Designing a minibinder against a phage terminase endonuclease subunit

The chemical problem at this site was a helical surface where hydrophobic side chains lay right beside acidic ones. A binder had to cover the nonpolar part without stripping water from carboxylates and leaving them unpaired. The target was a putative terminase endonuclease subunit of bacteriophage origin, from Enterobacteriaceae.

Target sequence, possibly one domain of the protein: MPTPMQRQRARQMDEHRAALMTRTDGSAISTESQHIKLLALDNDIRQLHNMELLSDKLEFKRNTLLPRWLPHAQAYLEGERVYQNPILVYCIIWLFDTGQFEMALRWADIAIEQGQKTPENFKSELPTFVAHFILEWAETEAERGNSIAPYFQQVFEKNP

Starting minibinder: MPPGFSPSLRRILAAAEQALRLLRKYRPDRDYSDLEEMLERVKETGDREEARRLIRRLKEAIE

The two are predicted to dock like this:
């Protein structure tokens, strides 16, 4: 059992490490900060994967994942550096899933021009993947309205 | 994109344009002229049924 002194010392070491991370210069800060963000993203993806109900997944995407990660994706898009950014790619996916198609289409166009790659568990390249999602959305729009949010994982990840 | 179409049809047409741009760029060895002609007709006519057929044809082309 850690003592109160041991807990305080551990907390101080964590705070010192965090402070060092924020004082790294701009180029080094963006690299190290991105690594930490990707670890947090992986945790969020695992939590999403562990949900059984599609409605729970959609609520998590809309109410937690997008508010958490959109600011980071937006900051990346506003920056001058282009690099592989899974945060941007997942945000685009979740924007499609939650019915925010105008933003999703605009960001997808940018991501494709940058050569952004899909996550490793996806079998298609980003342009093909986005084209299929766009067309599934458009088909539903033409037939019965805007209820296409659940289709992304079922259609774009490997066939069930 | 023609003014005066419903917001839904305008979004369908924007999606078709985007999908065609992606196909031409990433599968340039195929002939898209029939699909491009369909897109231009729907942009002029606003025919919703032909828009649905265009989307289905584009999905087949991704295959």
């Amino acid at each position: 059992m850690p003592t109160p002194m041991q807990r305080q010392r551990a907390r101080q070491m964590d705070e010192h490490r965090a402070a060092l991370m924020t004082r790294t210069d701009g180029s080094a800060i963006s690299t190290e900060s991105q690594h930490i963000k990707l670890l947090a993203l992986d945790n969020d993806i695992r939590q999403l994967h562990n949900m059984e109900l599609l409605s729970d997944k959609l609520e998590f995407k809309r109410n937690t994942l997008l508010p958490r990660w959109l600011p980071h994706a937006q900051a990346y898009l506003e920056g001058e550096r282009v690099y592989q950014n899974p945060i941007l790619v997942y945000c685009i996916i979740w924007l499609f899933d939650t019915g925010q198609f105008e933003m999703a289409l605009r960001w997808a166009d940018i991501a494709i021009e940058q050569g952004q790659k899909t996550p490793e568990n996806f079998k298609s390249e980003l342009p093909t993947f986005v084209a299929h999602f766009i067309l599934e959305w458009a088909e539903t729009e033409a037939e019965r309205g805007n209820s296409i949010a659940p289709y992304f994982q079922q259609v774009f990840e490997k066939n069930p | 994109m023609p003014p005066g179409f419903s917001p839904s049809l305008r979004r369908i047409l924007a999606a078709a344009e985007q999908a065609l741009r992606l196909l031409r760029k990433y599968r340039p060895d195929r002939d898209y002229s029939d699909l491009e002609e369909m897109l231009e007709r729907v942009k002029e006519t606003g025919d919703r049924e032909e828009a649905r057929r265009l989307i289905r044809r584009l999905k087949e082309a991704i295959e």

All structures and binding changes came from computational modelling, and none was measured. The binder had 63 residues, so every residue numbered above 100 here belongs to the target. At the start, binder helix 1 ran from Glu141 past Trp137 to Ile112 and Pro127, while helix 3 lay over Leu135 and Glu139. Each design was compared with its parent, the best design up to that point.

1. Ile12Val/Arg52Lys gave stronger predicted binding and became the parent. On helix 1, the smaller valine kept isoleucine's contacts with Glu141 and Ala142. On helix 3, lysine still rested against Ala142 but added a salt bridge to Glu143, and Ser8 gained a hydrogen bond to the Glu141 backbone. Pairing another carboxylate plausibly helped, although neither mutation was tested alone.

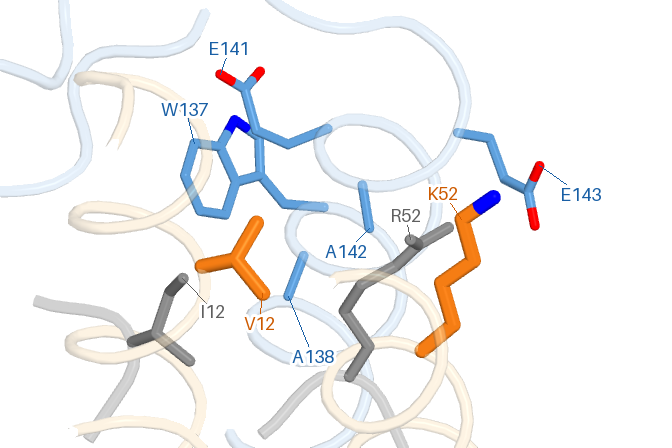
Ile12Val/Arg52Lys near Glu141, Ala142 and Glu143, with old side chains in gray, new ones in orange and target residues in blue. Only one of the repeated predictions is pictured each time, with dashes for its possible hydrogen bonds; the description keeps to bonds found in a majority of the models.

2. Ala15Ile/Lys52Phe weakened predicted binding, and the parent stayed. Ala15 on helix 1 had touched only Trp137, whereas isoleucine also reached Ile134 and Ala138. Phe52 lay against Glu139, Ala142 and Glu143 but could not form the salt bridge, and Ser8 lost its hydrogen bonds to Glu141. The extra packing apparently did not repay these polar losses.

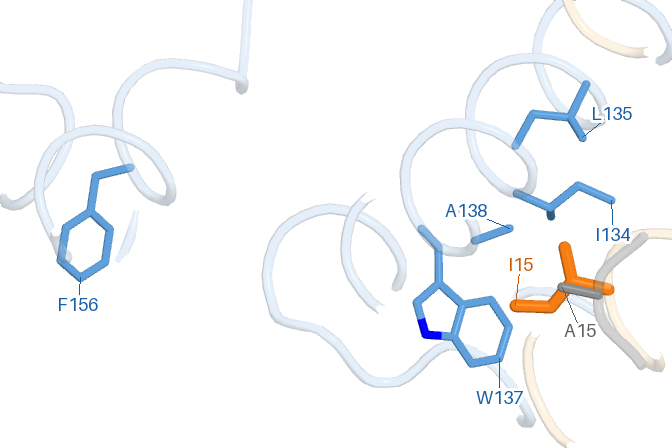
Ala15Ile beside target Ile134, Trp137 and Ala138.

3. With Tyr26Phe/Arg48Met/Ile62Val/Glu63Ala, predicted binding was stronger, and all four mutations were carried forward. Met48 on helix 3 settled onto Ala142, which arginine had only grazed. Val62 kept Ala131 and exchanged His132 and Leu135 for Thr128. Phe26 kept Pro127 but lost Ile112, Ser8 lost its backbone hydrogen bond, and terminal residue 63 had no lasting contact either way. Methionine against a methyl group was a sensible match, but the gain could not be assigned to it.

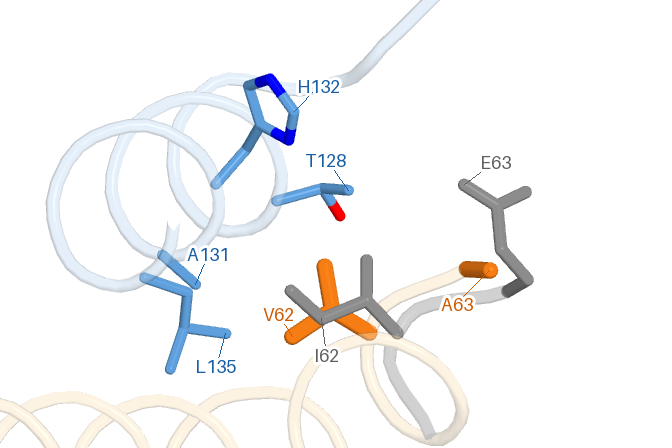
Ile62Val/Glu63Ala with target Thr128, Ala131, His132 and Leu135.

4. Val12Asn/Leu22Tyr was predicted to bind more weakly and was dropped. Asn12 gave up valine's packing against Glu141 and Ala142, merely brushing Ala138 and Glu139. Further along helix 1, Tyr22 retained leucine's contacts with Ile112, Val130 and Ala131 and added a hydrogen bond to Asp109. Ala15 also came away from Trp137, and Ile55 from Ala138, so looser packing around the polar asparagine seemed the likelier cost.

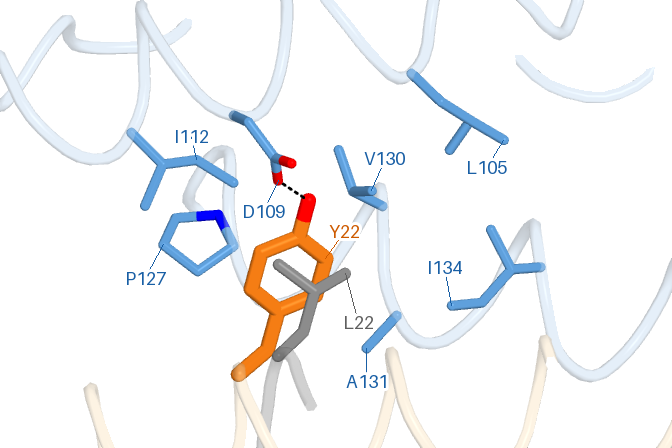
Leu22Tyr among target Asp109, Ile112, Val130 and Ala131.

5. Arg11Gln/Arg21Lys left predicted binding about the same, so the parent was retained. Gln11 still lay on Trp137 but lacked arginine's salt bridge to Glu141, and Lys21 did not maintain the bridge to Asp109. Both helix 1 ion pairs thus looked dispensable here, perhaps because water competes well for exposed charges.

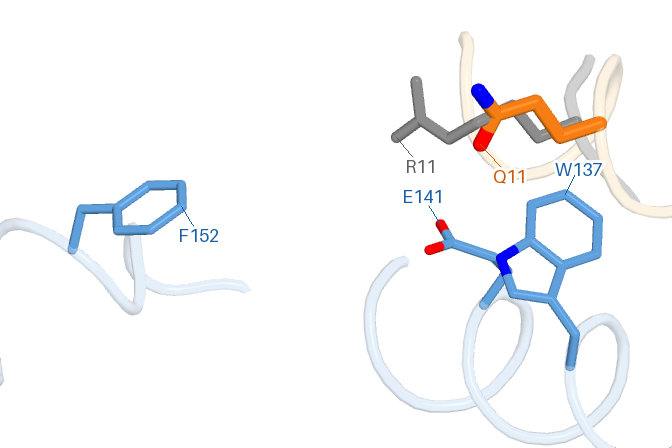
Arg11Gln next to target Trp137 and Glu141.

6. Leu22Val/Lys25Gln/Phe26Ala/Val62Leu made little difference to predicted binding and was not kept. Val22 exchanged Val130 for Pro127, Gln25 lost the salt bridge to Glu113, and Ala26 hardly reached Pro127. On helix 3, Leu62 added His132 while Ile55 lost Leu135. Ser8 regained its backbone hydrogen bond. Either gains offset losses, or this end of helix 1 contributed little.

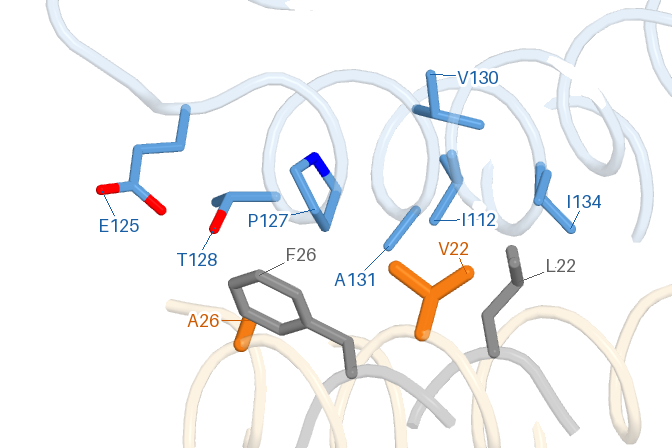
Leu22Val/Phe26Ala facing target Ile112, Pro127 and Ala131.

7. For Arg11Trp/Lys59Met, predicted binding was essentially unchanged, and the parent stood. Trp11 packed against Trp137 and Glu141. Met59 on helix 3 stayed on Leu135 and lay along Glu136 and Glu139, with which lysine had formed salt bridges. Ala15 lost Trp137. Packing may have substituted for charge pairing at both mutated positions, since glutamate offers methylene groups as well as a carboxylate.

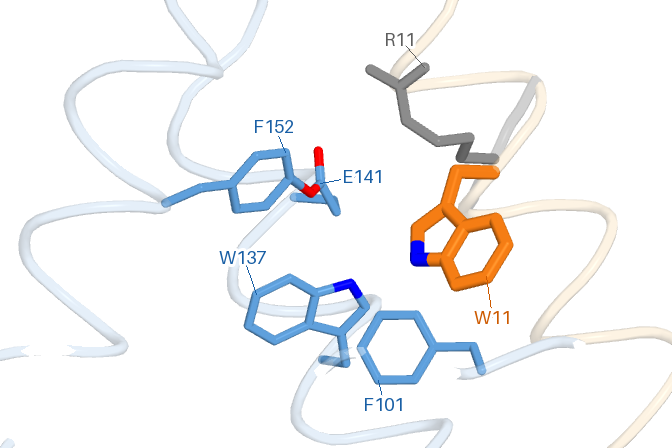
Arg11Trp with target Phe101, Trp137, Glu141 and Phe152.

8. Phe26Met/Ile55Tyr made predicted binding far weaker and was discarded. The binder could not be placed reliably, so there were no new contacts to interpret. In the parent, Phe26 had touched Pro127, and Ile55 on helix 3 had sat against Leu135 and Ala138. Because position 26 had accepted alanine in design 6, a bulky tyrosine crowding the middle of the interface was the more likely cause.

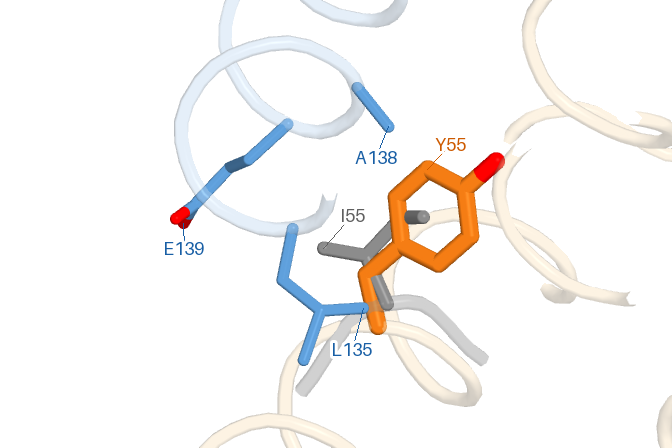
Ile55Tyr with target Leu135, Ala138 and Glu139.

9. Gln18Lys/Phe26Tyr strengthened predicted binding and became the new parent. Lys18 on helix 1 preserved glutamine's packing against Ile134 and formed a salt bridge to Asp109, which Arg21 released. Lysine suited this spot chemically, with a hydrocarbon stem for the isoleucine and a charged tip for the aspartate. The restored Tyr26 regained Ile112 alongside Pro127 and may have shared the credit. Val62 meanwhile exchanged Ala131 for His132.

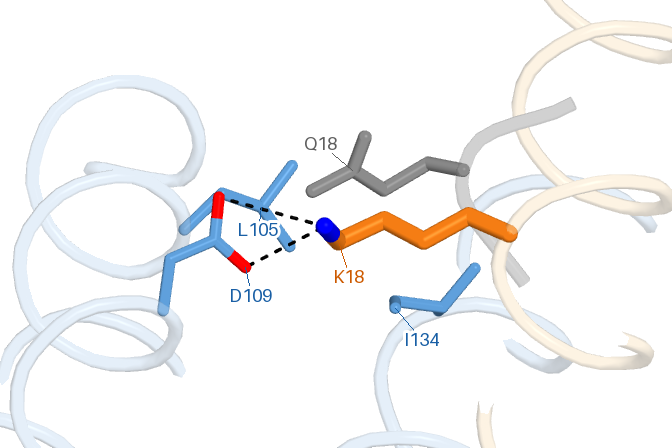
Gln18Lys near target Leu105, Asp109 and Ile134.

10. Ala19Val/Lys52Tyr roughly matched the parent in predicted binding and was not adopted. Val19 on helix 1 added Ala131 and Ile134 to its Leu135 contact, and Val62 picked up Ala131 and Leu135. Tyr52 kept Ala142, reached Glu139 and replaced the Glu143 salt bridge with a hydrogen bond. The broader packing may simply have balanced the lost charge pair.

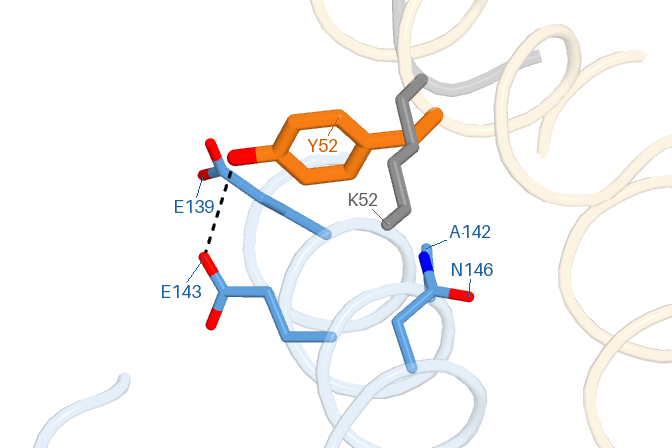
Lys52Tyr beside target Glu139, Ala142 and Glu143.

11. After Ala15Met/Lys18Asn, predicted binding was weaker, and the parent remained. Met15 extended beyond Trp137 to Phe101, Ile134 and Ala138. The short, neutral Asn18 touched Leu105 but lost both Asp109 and Ile134. Arg21 resumed its bridge to Asp109, Val62 gained Ala131, and Ile55 lost Leu135. As in design 2, a larger residue 15 came together with the loss of a lysine, so their effects could not be separated.

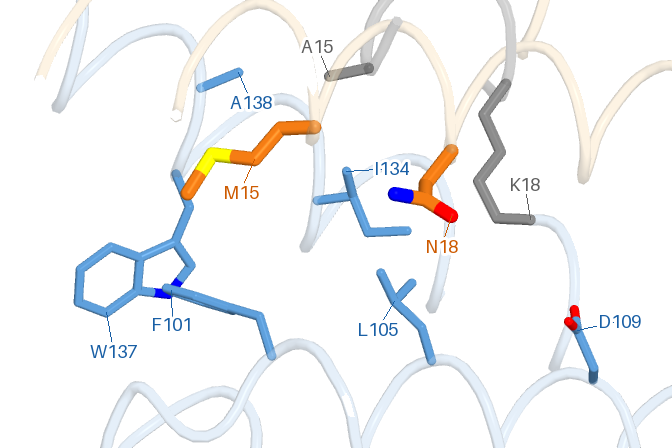
Ala15Met/Lys18Asn among target Phe101, Leu105, Asp109, Ile134 and Trp137.

12. Leu23Met/Asp29Gly had no appreciable effect on predicted binding and was set aside. Neither position 23 in helix 1 nor position 29 in the following loop engaged the target consistently, before or after mutation. The only new contact was some packing of Ser8 against Glu141.

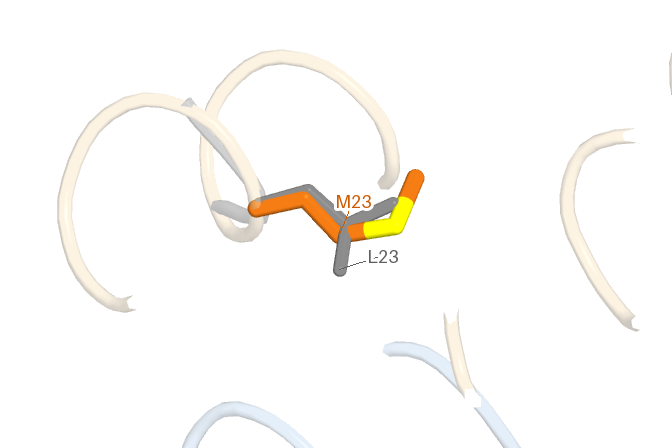
Leu23Met, with the old binder overlaid on the new pose and no target residue near enough to draw.

13. Lys18Ile/Glu49His led to weaker predicted binding and was rejected. Ile18 kept Ile134 and added Leu105, but had no charge to offer Asp109. On helix 3, His49 lost only a glancing contact with Asn146, while Val62 gained Ala131. Together with designs 9 and 11, this suggested that the Lys18 salt bridge mattered, although an effect of His49 remained possible.

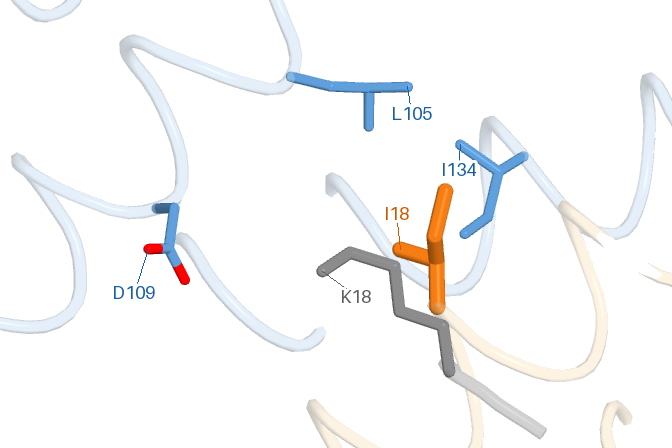
Lys18Ile near target Leu105, Asp109 and Ile134.

14. With Ser8Thr/Leu58Val, predicted binding stayed about level, and the parent was kept. Thr8, early in helix 1, lost serine's hydrogen bonds to Glu141 and only skimmed that residue and Gly145. Val58 on helix 3 touched Leu135 as leucine had. The Ser8 hydrogen bonds therefore seemed to carry little weight.

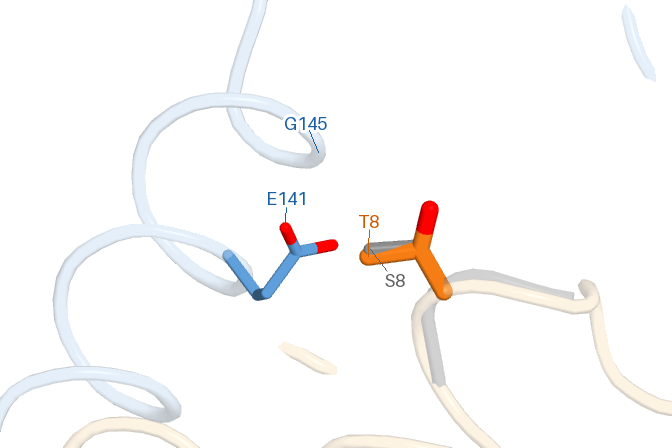
Ser8Thr by target Glu141 and Gly145, with the old binder overlaid on the new pose.

15. Arg11His/Val12Phe/Tyr26Phe/Leu58Lys gave much weaker predicted binding and was not carried forward. The binder shifted, with Phe12 now against Ala138, Glu139, Ala142 and Phe152. His11 lost Trp137 and Glu141, and Lys58 left Leu135, while Phe26 kept tyrosine's partners. Ala15, Lys52 and Ile55 also lost packing, though Ala19 and Leu23 gained some. A large ring at 12 or a charge facing hydrophobic Leu135 could each have displaced the helices.

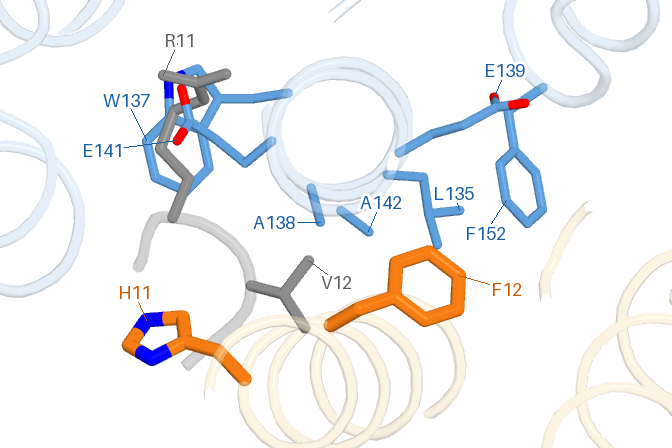
Arg11His/Val12Phe with target Trp137, Ala138, Glu141, Ala142 and Phe152.

16. Arg11Lys/Arg27His came out weaker in predicted binding, leaving the parent in place. Lys11 lay against Trp137 and Glu141 without arginine's salt bridge. In the loop, His27 made a hydrogen bond to Thr128, which arginine had scarcely reached, and Val62 also gained Thr128. The contacts did not explain this result, since designs 5 and 7 had lost the same bridge without a net penalty.

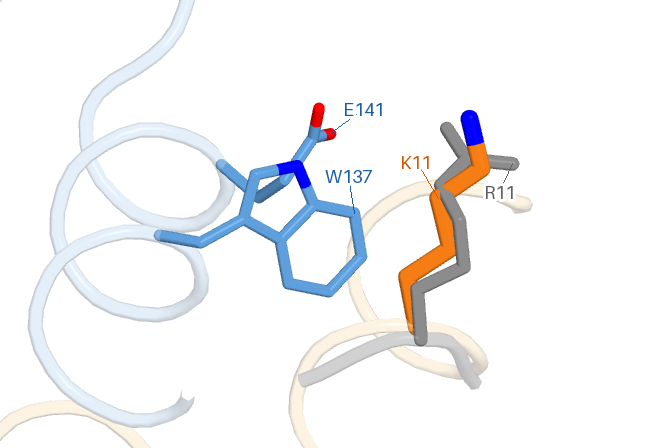
Arg11Lys next to target Trp137 and Glu141.

The best design overall was design 9, which differed from the start by Ile12Val/Gln18Lys/Arg48Met/Arg52Lys/Ile62Val/Glu63Ala. Its predicted binding was far stronger than that of the starting minibinder, and its interface was modelled with confidence.

Final sequence: MPPGFSPSLRRVLAAAEKALRLLRKYRPDRDYSDLEEMLERVKETGDMEEAKRLIRRLKEAVA

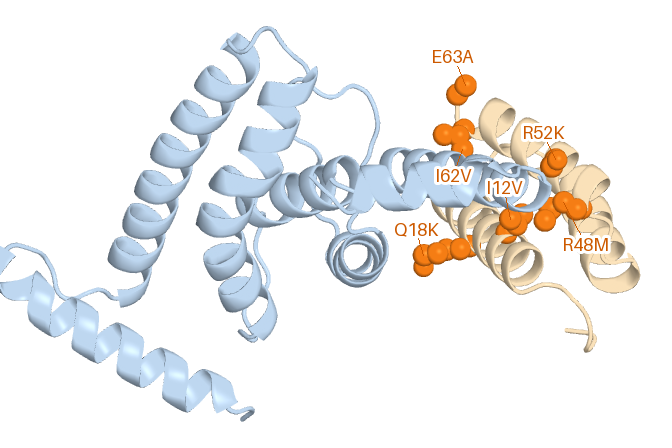
The whole final complex, with the target in pale blue, the binder in pale orange and side chains that differ from the start as orange spheres.

For this target, the predictions favored compact nonpolar side chains in the middle of the interface. On binder helix 1, these were Val12 against Glu141 and Ala142, Ala15 against Trp137, Ala19 against Leu135, and Leu22 against Val130 and Ala131. On helix 3, Ile55 and Leu58 covered Leu135, flanked by Met48 on Ala142 and Val62 on His132. Around that core, they favored lysines that both packed and paired with an acid: Lys18 with Ile134 and Asp109, and Lys52 with Ala142 and Glu143. The polar contacts of binder positions 8, 21, 25 and 59 and the ring at 26 looked more negotiable, while replacing Arg11 gave mixed results.

The predictions disfavored designs with an aromatic residue at 12 or 55, asparagine at 12, a larger side chain at 15, a charge at 58, or a neutral replacement for Lys18. Every mutation came with at least one other, so these preferences were inferences from combinations. Added contact alone was a poor guide, and the better designs combined a closely fitting core with charged partners for the acids beside it.